Single mutations in a nanobody designed against a chagasin-domain protein

The target was a proteinase inhibitor I42 chagasin domain-containing protein from Methanomicrobiales, or possibly one domain of it.

Target sequence: MCLLGAGCTSQPTEEGTPTATPTPAETATPAPAAEYVFNETNNNETVTLPAGSEITISLDENPTTGYEWNVTSSAGLEYVNDTYIAPETGLVGAGGVHVWEYTAAEKGAGEFSAIYKRSWEETTGNETTFSMTFTIE

Starting nanobody (VHH) sequence: QVQLQESGGGLVQPGGSLRLSCAASGSTSRIGLMGWYRQVPGKERELVATISTDGRIEFADSARGRFTISRGNAKNTVYLQMNNLKPEDTAVYYCWSFLLGEGSTSTWGQGTQVTVSS

The modelled site on the target comprised a short helix (Pro63 to Thr65), strands bearing aromatic residues (including Tyr79 and Tyr84) and acidic ones (Glu61, Glu68, Asp82), and loops around Ala86 and Trp120. Numbering is sequential along each chain and follows no antibody scheme. All structures and binding outcomes described here were computed, and none was measured. Each variant was made from and compared with the current lead, initially the starting nanobody.

1. The mutation p.Glu102Tyr replaced a CDR3 glutamate that hydrogen-bonded to target Ser73 and Tyr102 and lay against target Tyr79 and Tyr102. It was predicted to destabilize the complex and was not kept. The new ring retained only the Tyr79 contact, suggesting that it fitted this partly polar spot less well than a slender side chain.

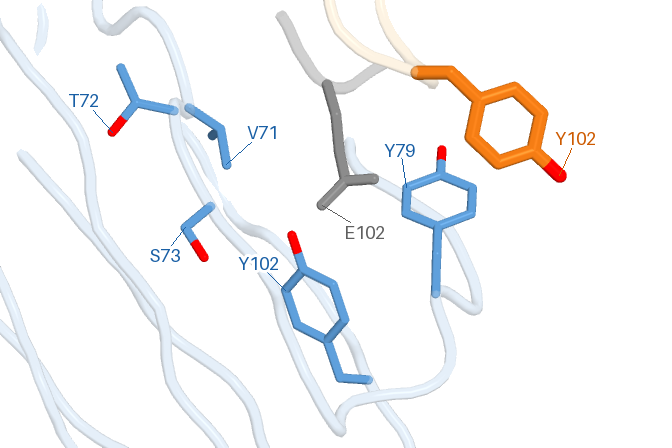
Binder mutation p.Glu102Tyr, with the old side chain in gray, the new one in orange, and target residues including Ser73, Tyr79 and Tyr102 in blue. Each close-up shows one of several predicted models, with close polar atoms joined by dashes; some don't hold up in repeat predictions, and the text doesn't count them.

2. In p.Phe98Tyr, a hydroxyl was added to a CDR3 ring that rested on target Glu61, Pro63, Tyr84 and His98. The change was predicted to be deleterious. Tyrosine hydrogen-bonded to Glu61 and His98 but left Pro63 and Tyr84, and the polar bonds probably did not repay the lost nonpolar packing.

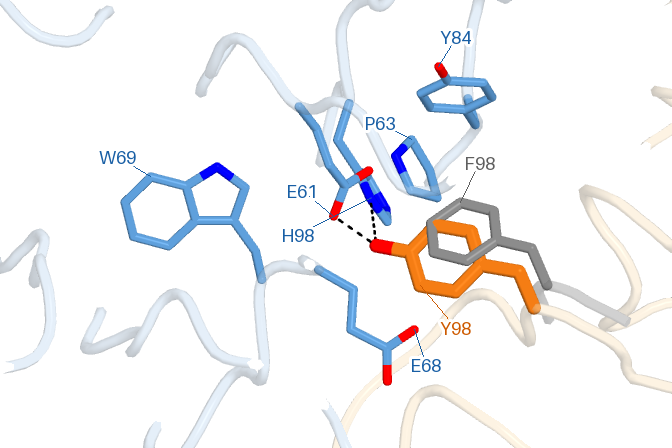
Binder mutation p.Phe98Tyr among target Glu61, Pro63, Tyr84 and His98.

3. The mutation p.Gly32Tyr placed a ring at a CDR1 position with no persistent target contact. It was predicted to stabilize the complex, and this variant became the current lead. The tyrosine packed against target Tyr84. This aromatic contact apparently outweighed losses elsewhere, including two hydrogen bonds from CDR2 to the target loop.

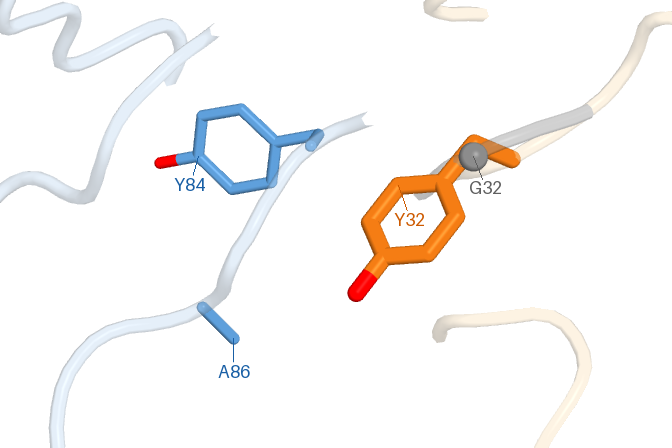
Binder mutation p.Gly32Tyr beside target Tyr84 and Ala86.

4. The mutation p.Glu102Trp enlarged the CDR3 glutamate, which in the current lead lay against target Tyr79. The predicted effect was severely damaging. The variant could not be placed reliably on the target, so contacts offered no explanation, although the indole may have been too bulky.

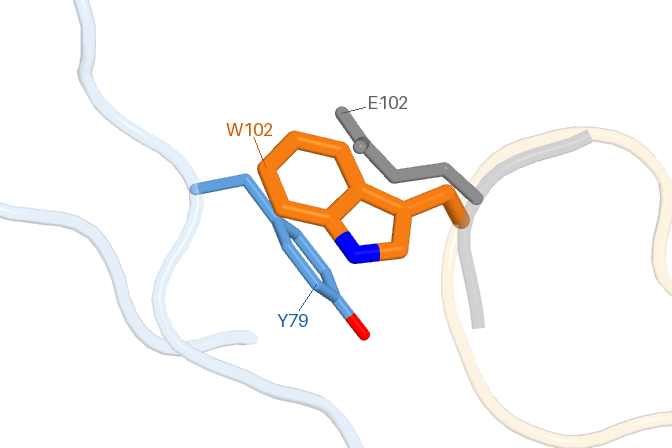
Binder variant p.Glu102Trp laid onto the earlier design's pose, near target Tyr79.

5. In p.Phe98Gln, an amide replaced the binder ring that now contacted target Glu61, Pro63, Glu68 and Tyr84. This was predicted to destabilize the complex. Glutamine engaged only Glu68, to which it hydrogen-bonded. Although other binder residues gained hydrogen bonds, these seemed a poor exchange for covering Pro63 and Tyr84.

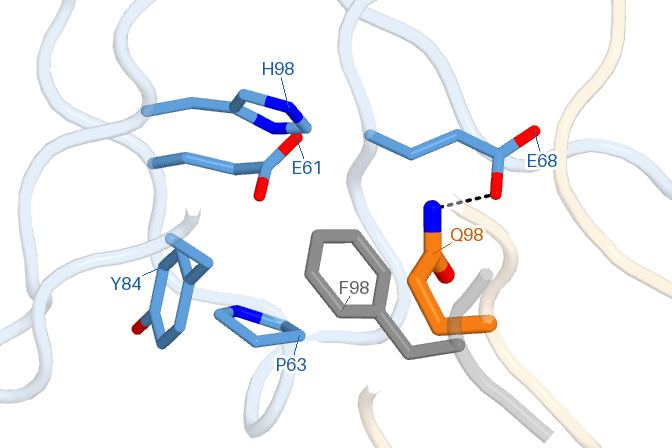
Binder mutation p.Phe98Gln with target Glu61, Pro63, Glu68 and Tyr84.

6. The mutation p.Tyr32Phe removed the hydroxyl from the CDR1 ring adjoining target Tyr84. Its removal was predicted to be deleterious. Phenylalanine still met Tyr84, and CDR3 gained hydrogen bonds, so the contacts did not explain the preference for tyrosine.

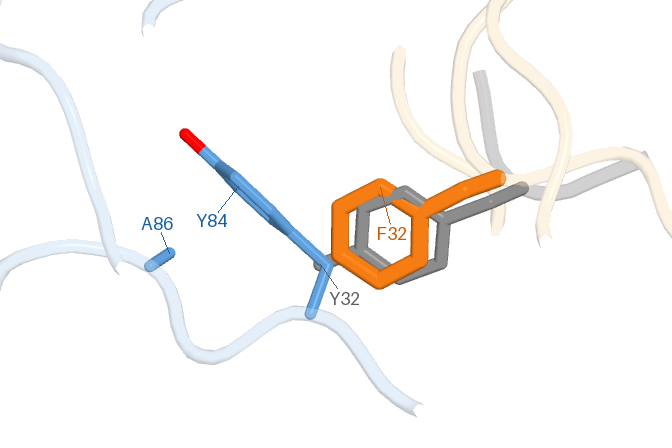
Binder mutation p.Tyr32Phe next to target Tyr84 and Ala86.

7. With p.Tyr32Thr, the same binder ring on target Tyr84 gave way to a small hydroxyl-bearing side chain. The mutation was predicted to be damaging, and tyrosine was retained. Threonine made no lasting target contact, probably because it was too short to reach Tyr84.

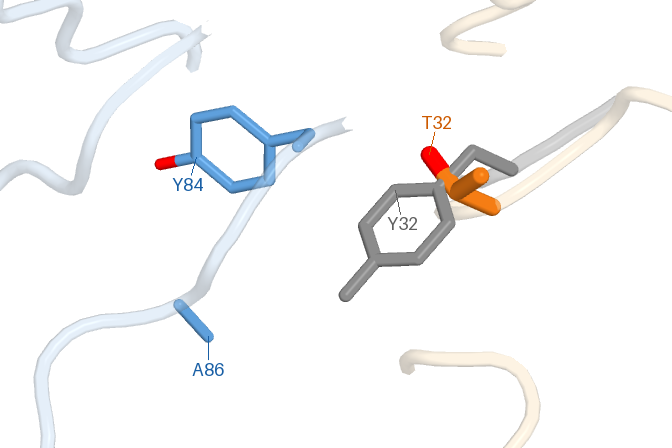
Binder mutation p.Tyr32Thr, shown with target Tyr84 and Ala86.

8. The mutation p.Gly101Leu added a side chain to a CDR3 glycine whose backbone hydrogen-bonded to target Asp82. It was predicted to destabilize the complex greatly. No dependable binding arrangement emerged, leaving the cause uncertain. The loop may have needed glycine's small size or its unusual backbone freedom.

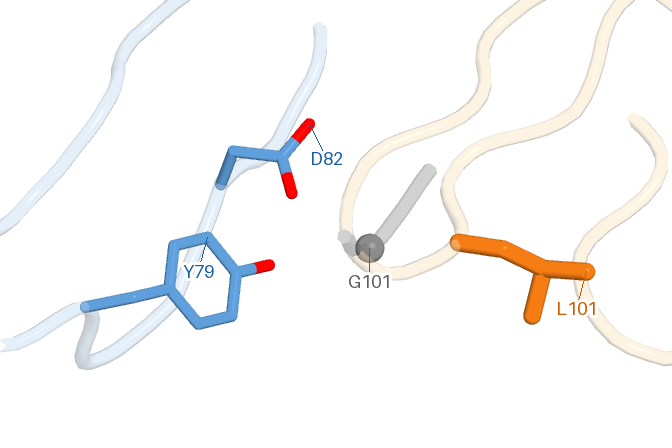
Binder mutation p.Gly101Leu near target Tyr79 and Asp82.

9. In p.Phe98Asn, a short polar residue replaced the binder ring spanning target Glu61, Pro63, Glu68 and Tyr84. A deleterious effect was predicted. Asparagine only grazed Pro63 and Glu68, consistent with this patch needing a broad, largely nonpolar side chain.

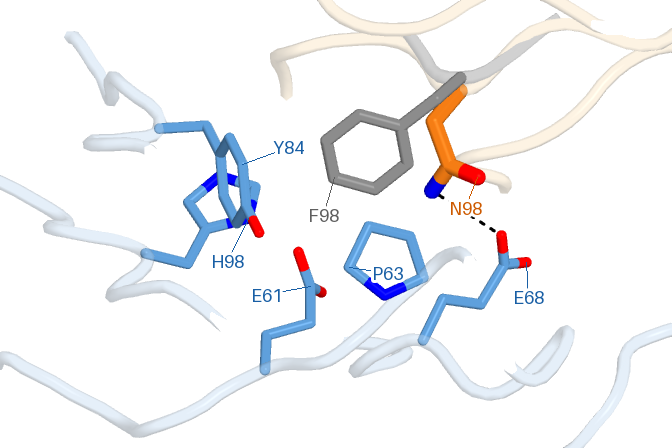
Binder mutation p.Phe98Asn amid target Glu61, Pro63, Glu68 and Tyr84.

10. The mutation p.Arg56Glu reversed the charge of a CDR2 residue that hydrogen-bonded to the backbone of target Pro87. The reversal was predicted to be damaging. Glutamate found no steady partner, and binder Thr105 lost its hydrogen bond to target Glu68. A carboxylate cannot donate a hydrogen bond to a backbone carbonyl, which probably contributed.

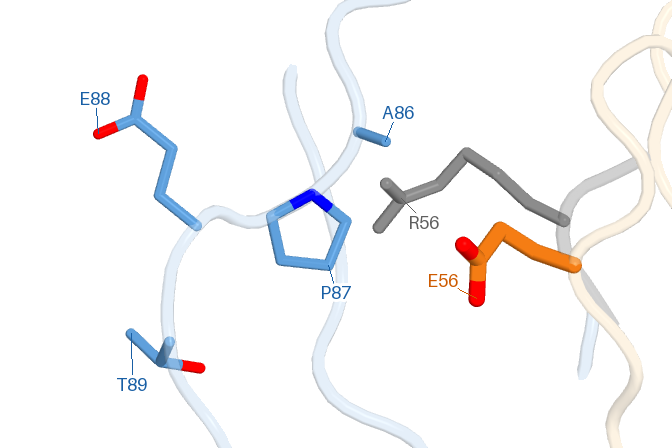
Binder mutation p.Arg56Glu by the target loop from Ala86 to Thr89.

11. In p.Leu33Phe, a ring replaced a CDR1 leucine that only brushed target Pro63. This was predicted to be advantageous, and the mutation joined p.Gly32Tyr in the current lead. Phenylalanine packed against both Pro63 and Tyr84 of the target, presumably filling space that leucine had left open.

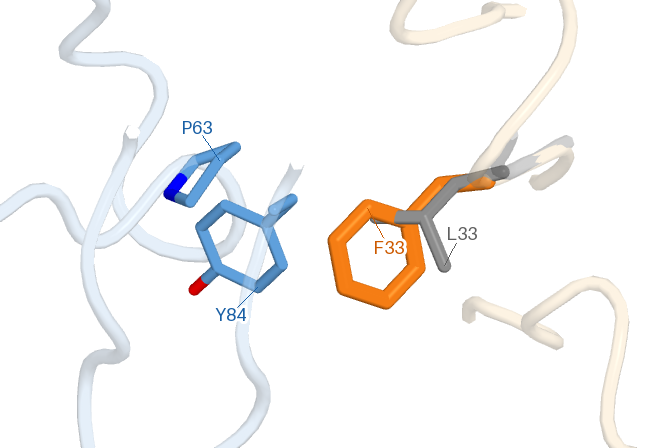
Binder mutation p.Leu33Phe with target Pro63 and Tyr84.

12. The mutation p.Glu102Gln removed the charge from the CDR3 residue lying against target Tyr79. It was predicted to be neutral and was not carried forward. Glutamine preserved that contact. Together with the aromatic substitutions, this suggested that shape mattered more here than charge.

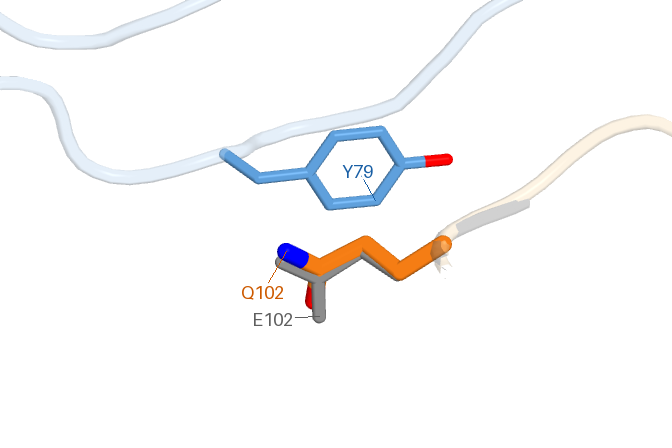
Binder mutation p.Glu102Gln alongside target Tyr79.

13. With p.Phe98Trp, an indole replaced the binder ring then touching target Glu61, Pro63 and Tyr84. Predicted to be beneficial, the mutation was added to the current lead. Tryptophan kept all three contacts and also reached target His98. Meanwhile, binder Arg30 gained a salt bridge with target Asp82 and hydrogen bonds to that residue's backbone and to target Tyr79. Both the wider ring and these indirect gains may have helped.

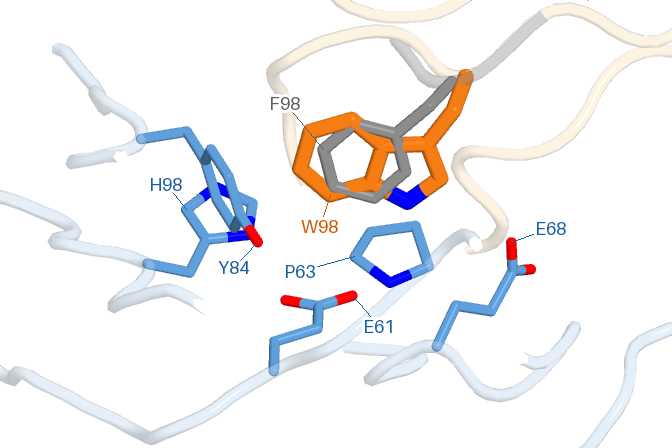
Binder mutation p.Phe98Trp among target Glu61, Pro63, Tyr84 and His98.

14. The mutation p.Leu100Arg introduced a charge where a CDR3 leucine rested on target Thr83 and Tyr84. It was predicted to be strongly deleterious. Arginine made only glancing contact with target Tyr79, Asn81 and Asp82, while binder Arg30 lost its bonds to Tyr79 and Asp82. Lost nonpolar packing and competition between the two arginines were plausible causes.

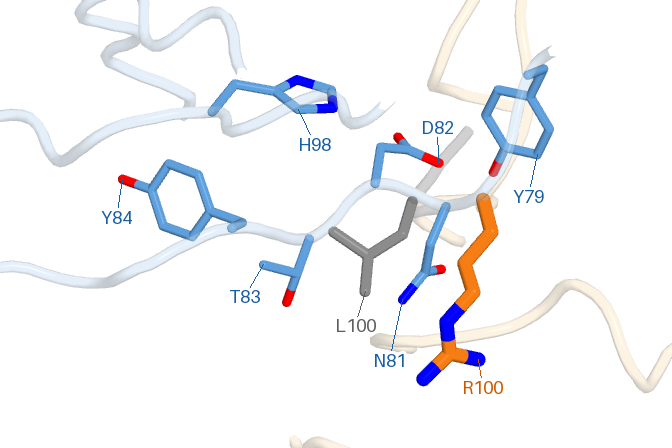
Binder mutation p.Leu100Arg near target Tyr79, Asp82, Thr83 and Tyr84.

15. In p.Arg56Lys, lysine replaced the CDR2 arginine that lay against target Ala86 and hydrogen-bonded to the backbone of target Pro87. The exchange was predicted to be tolerated, without clear gain, so arginine stayed. Lysine lost the Ala86 contact but kept the hydrogen bond, suggesting that either long, positively charged donor could serve.

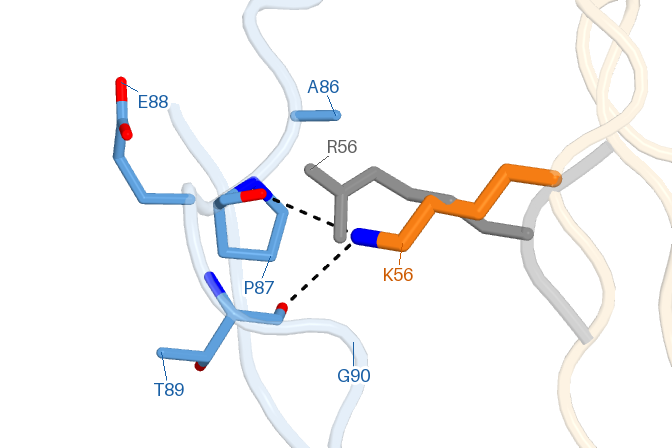
Binder mutation p.Arg56Lys by the target loop from Ala86 to Gly90.

The best design overall was variant 13, which carried p.Gly32Tyr, p.Leu33Phe and p.Phe98Trp. Together these mutations were predicted to stabilize the complex greatly relative to the start, and the interface was modelled with confidence.

Final nanobody sequence: QVQLQESGGGLVQPGGSLRLSCAASGSTSRIYFMGWYRQVPGKERELVATISTDGRIEFADSARGRFTISRGNAKNTVYLQMNNLKPEDTAVYYCWSWLLGEGSTSTWGQGTQVTVSS

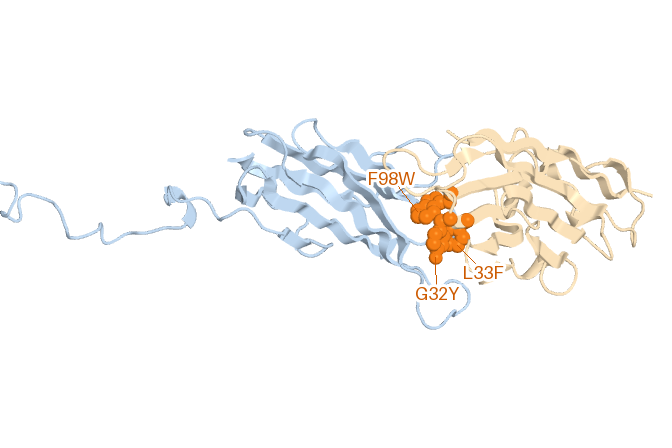
The whole final complex, with the target in pale blue, the binder in pale orange and the side chains that differ from the start as orange spheres.

The predictions favored a binder that covered target Pro63 and Tyr84 with aromatic and nonpolar side chains: tyrosine at binder position 32, phenylalanine at 33, tryptophan at 98 and leucine at 100. Around this core they favored glycine at 101, a slender glutamate or glutamine at 102, and arginine or lysine at 56 to bond with the target loop's backbone.

Several binder positions that were never varied also supported the modelled interface. Arg30 paired with target Asp82 and Glu44 with target Arg118. Binder Tyr37 bonded to the backbone of the target helix, binder Ser104 to Ser106 engaged target Glu68, and binder Trp108 lay against target Trp120.

The predictions disfavored phenylalanine or threonine in place of binder Tyr32, an acid at 56, arginine at 100, leucine at 101 and aromatic rings at 102. At binder position 98, they consistently disfavored giving up the packing against target Pro63 and Tyr84, even in exchange for new hydrogen bonds.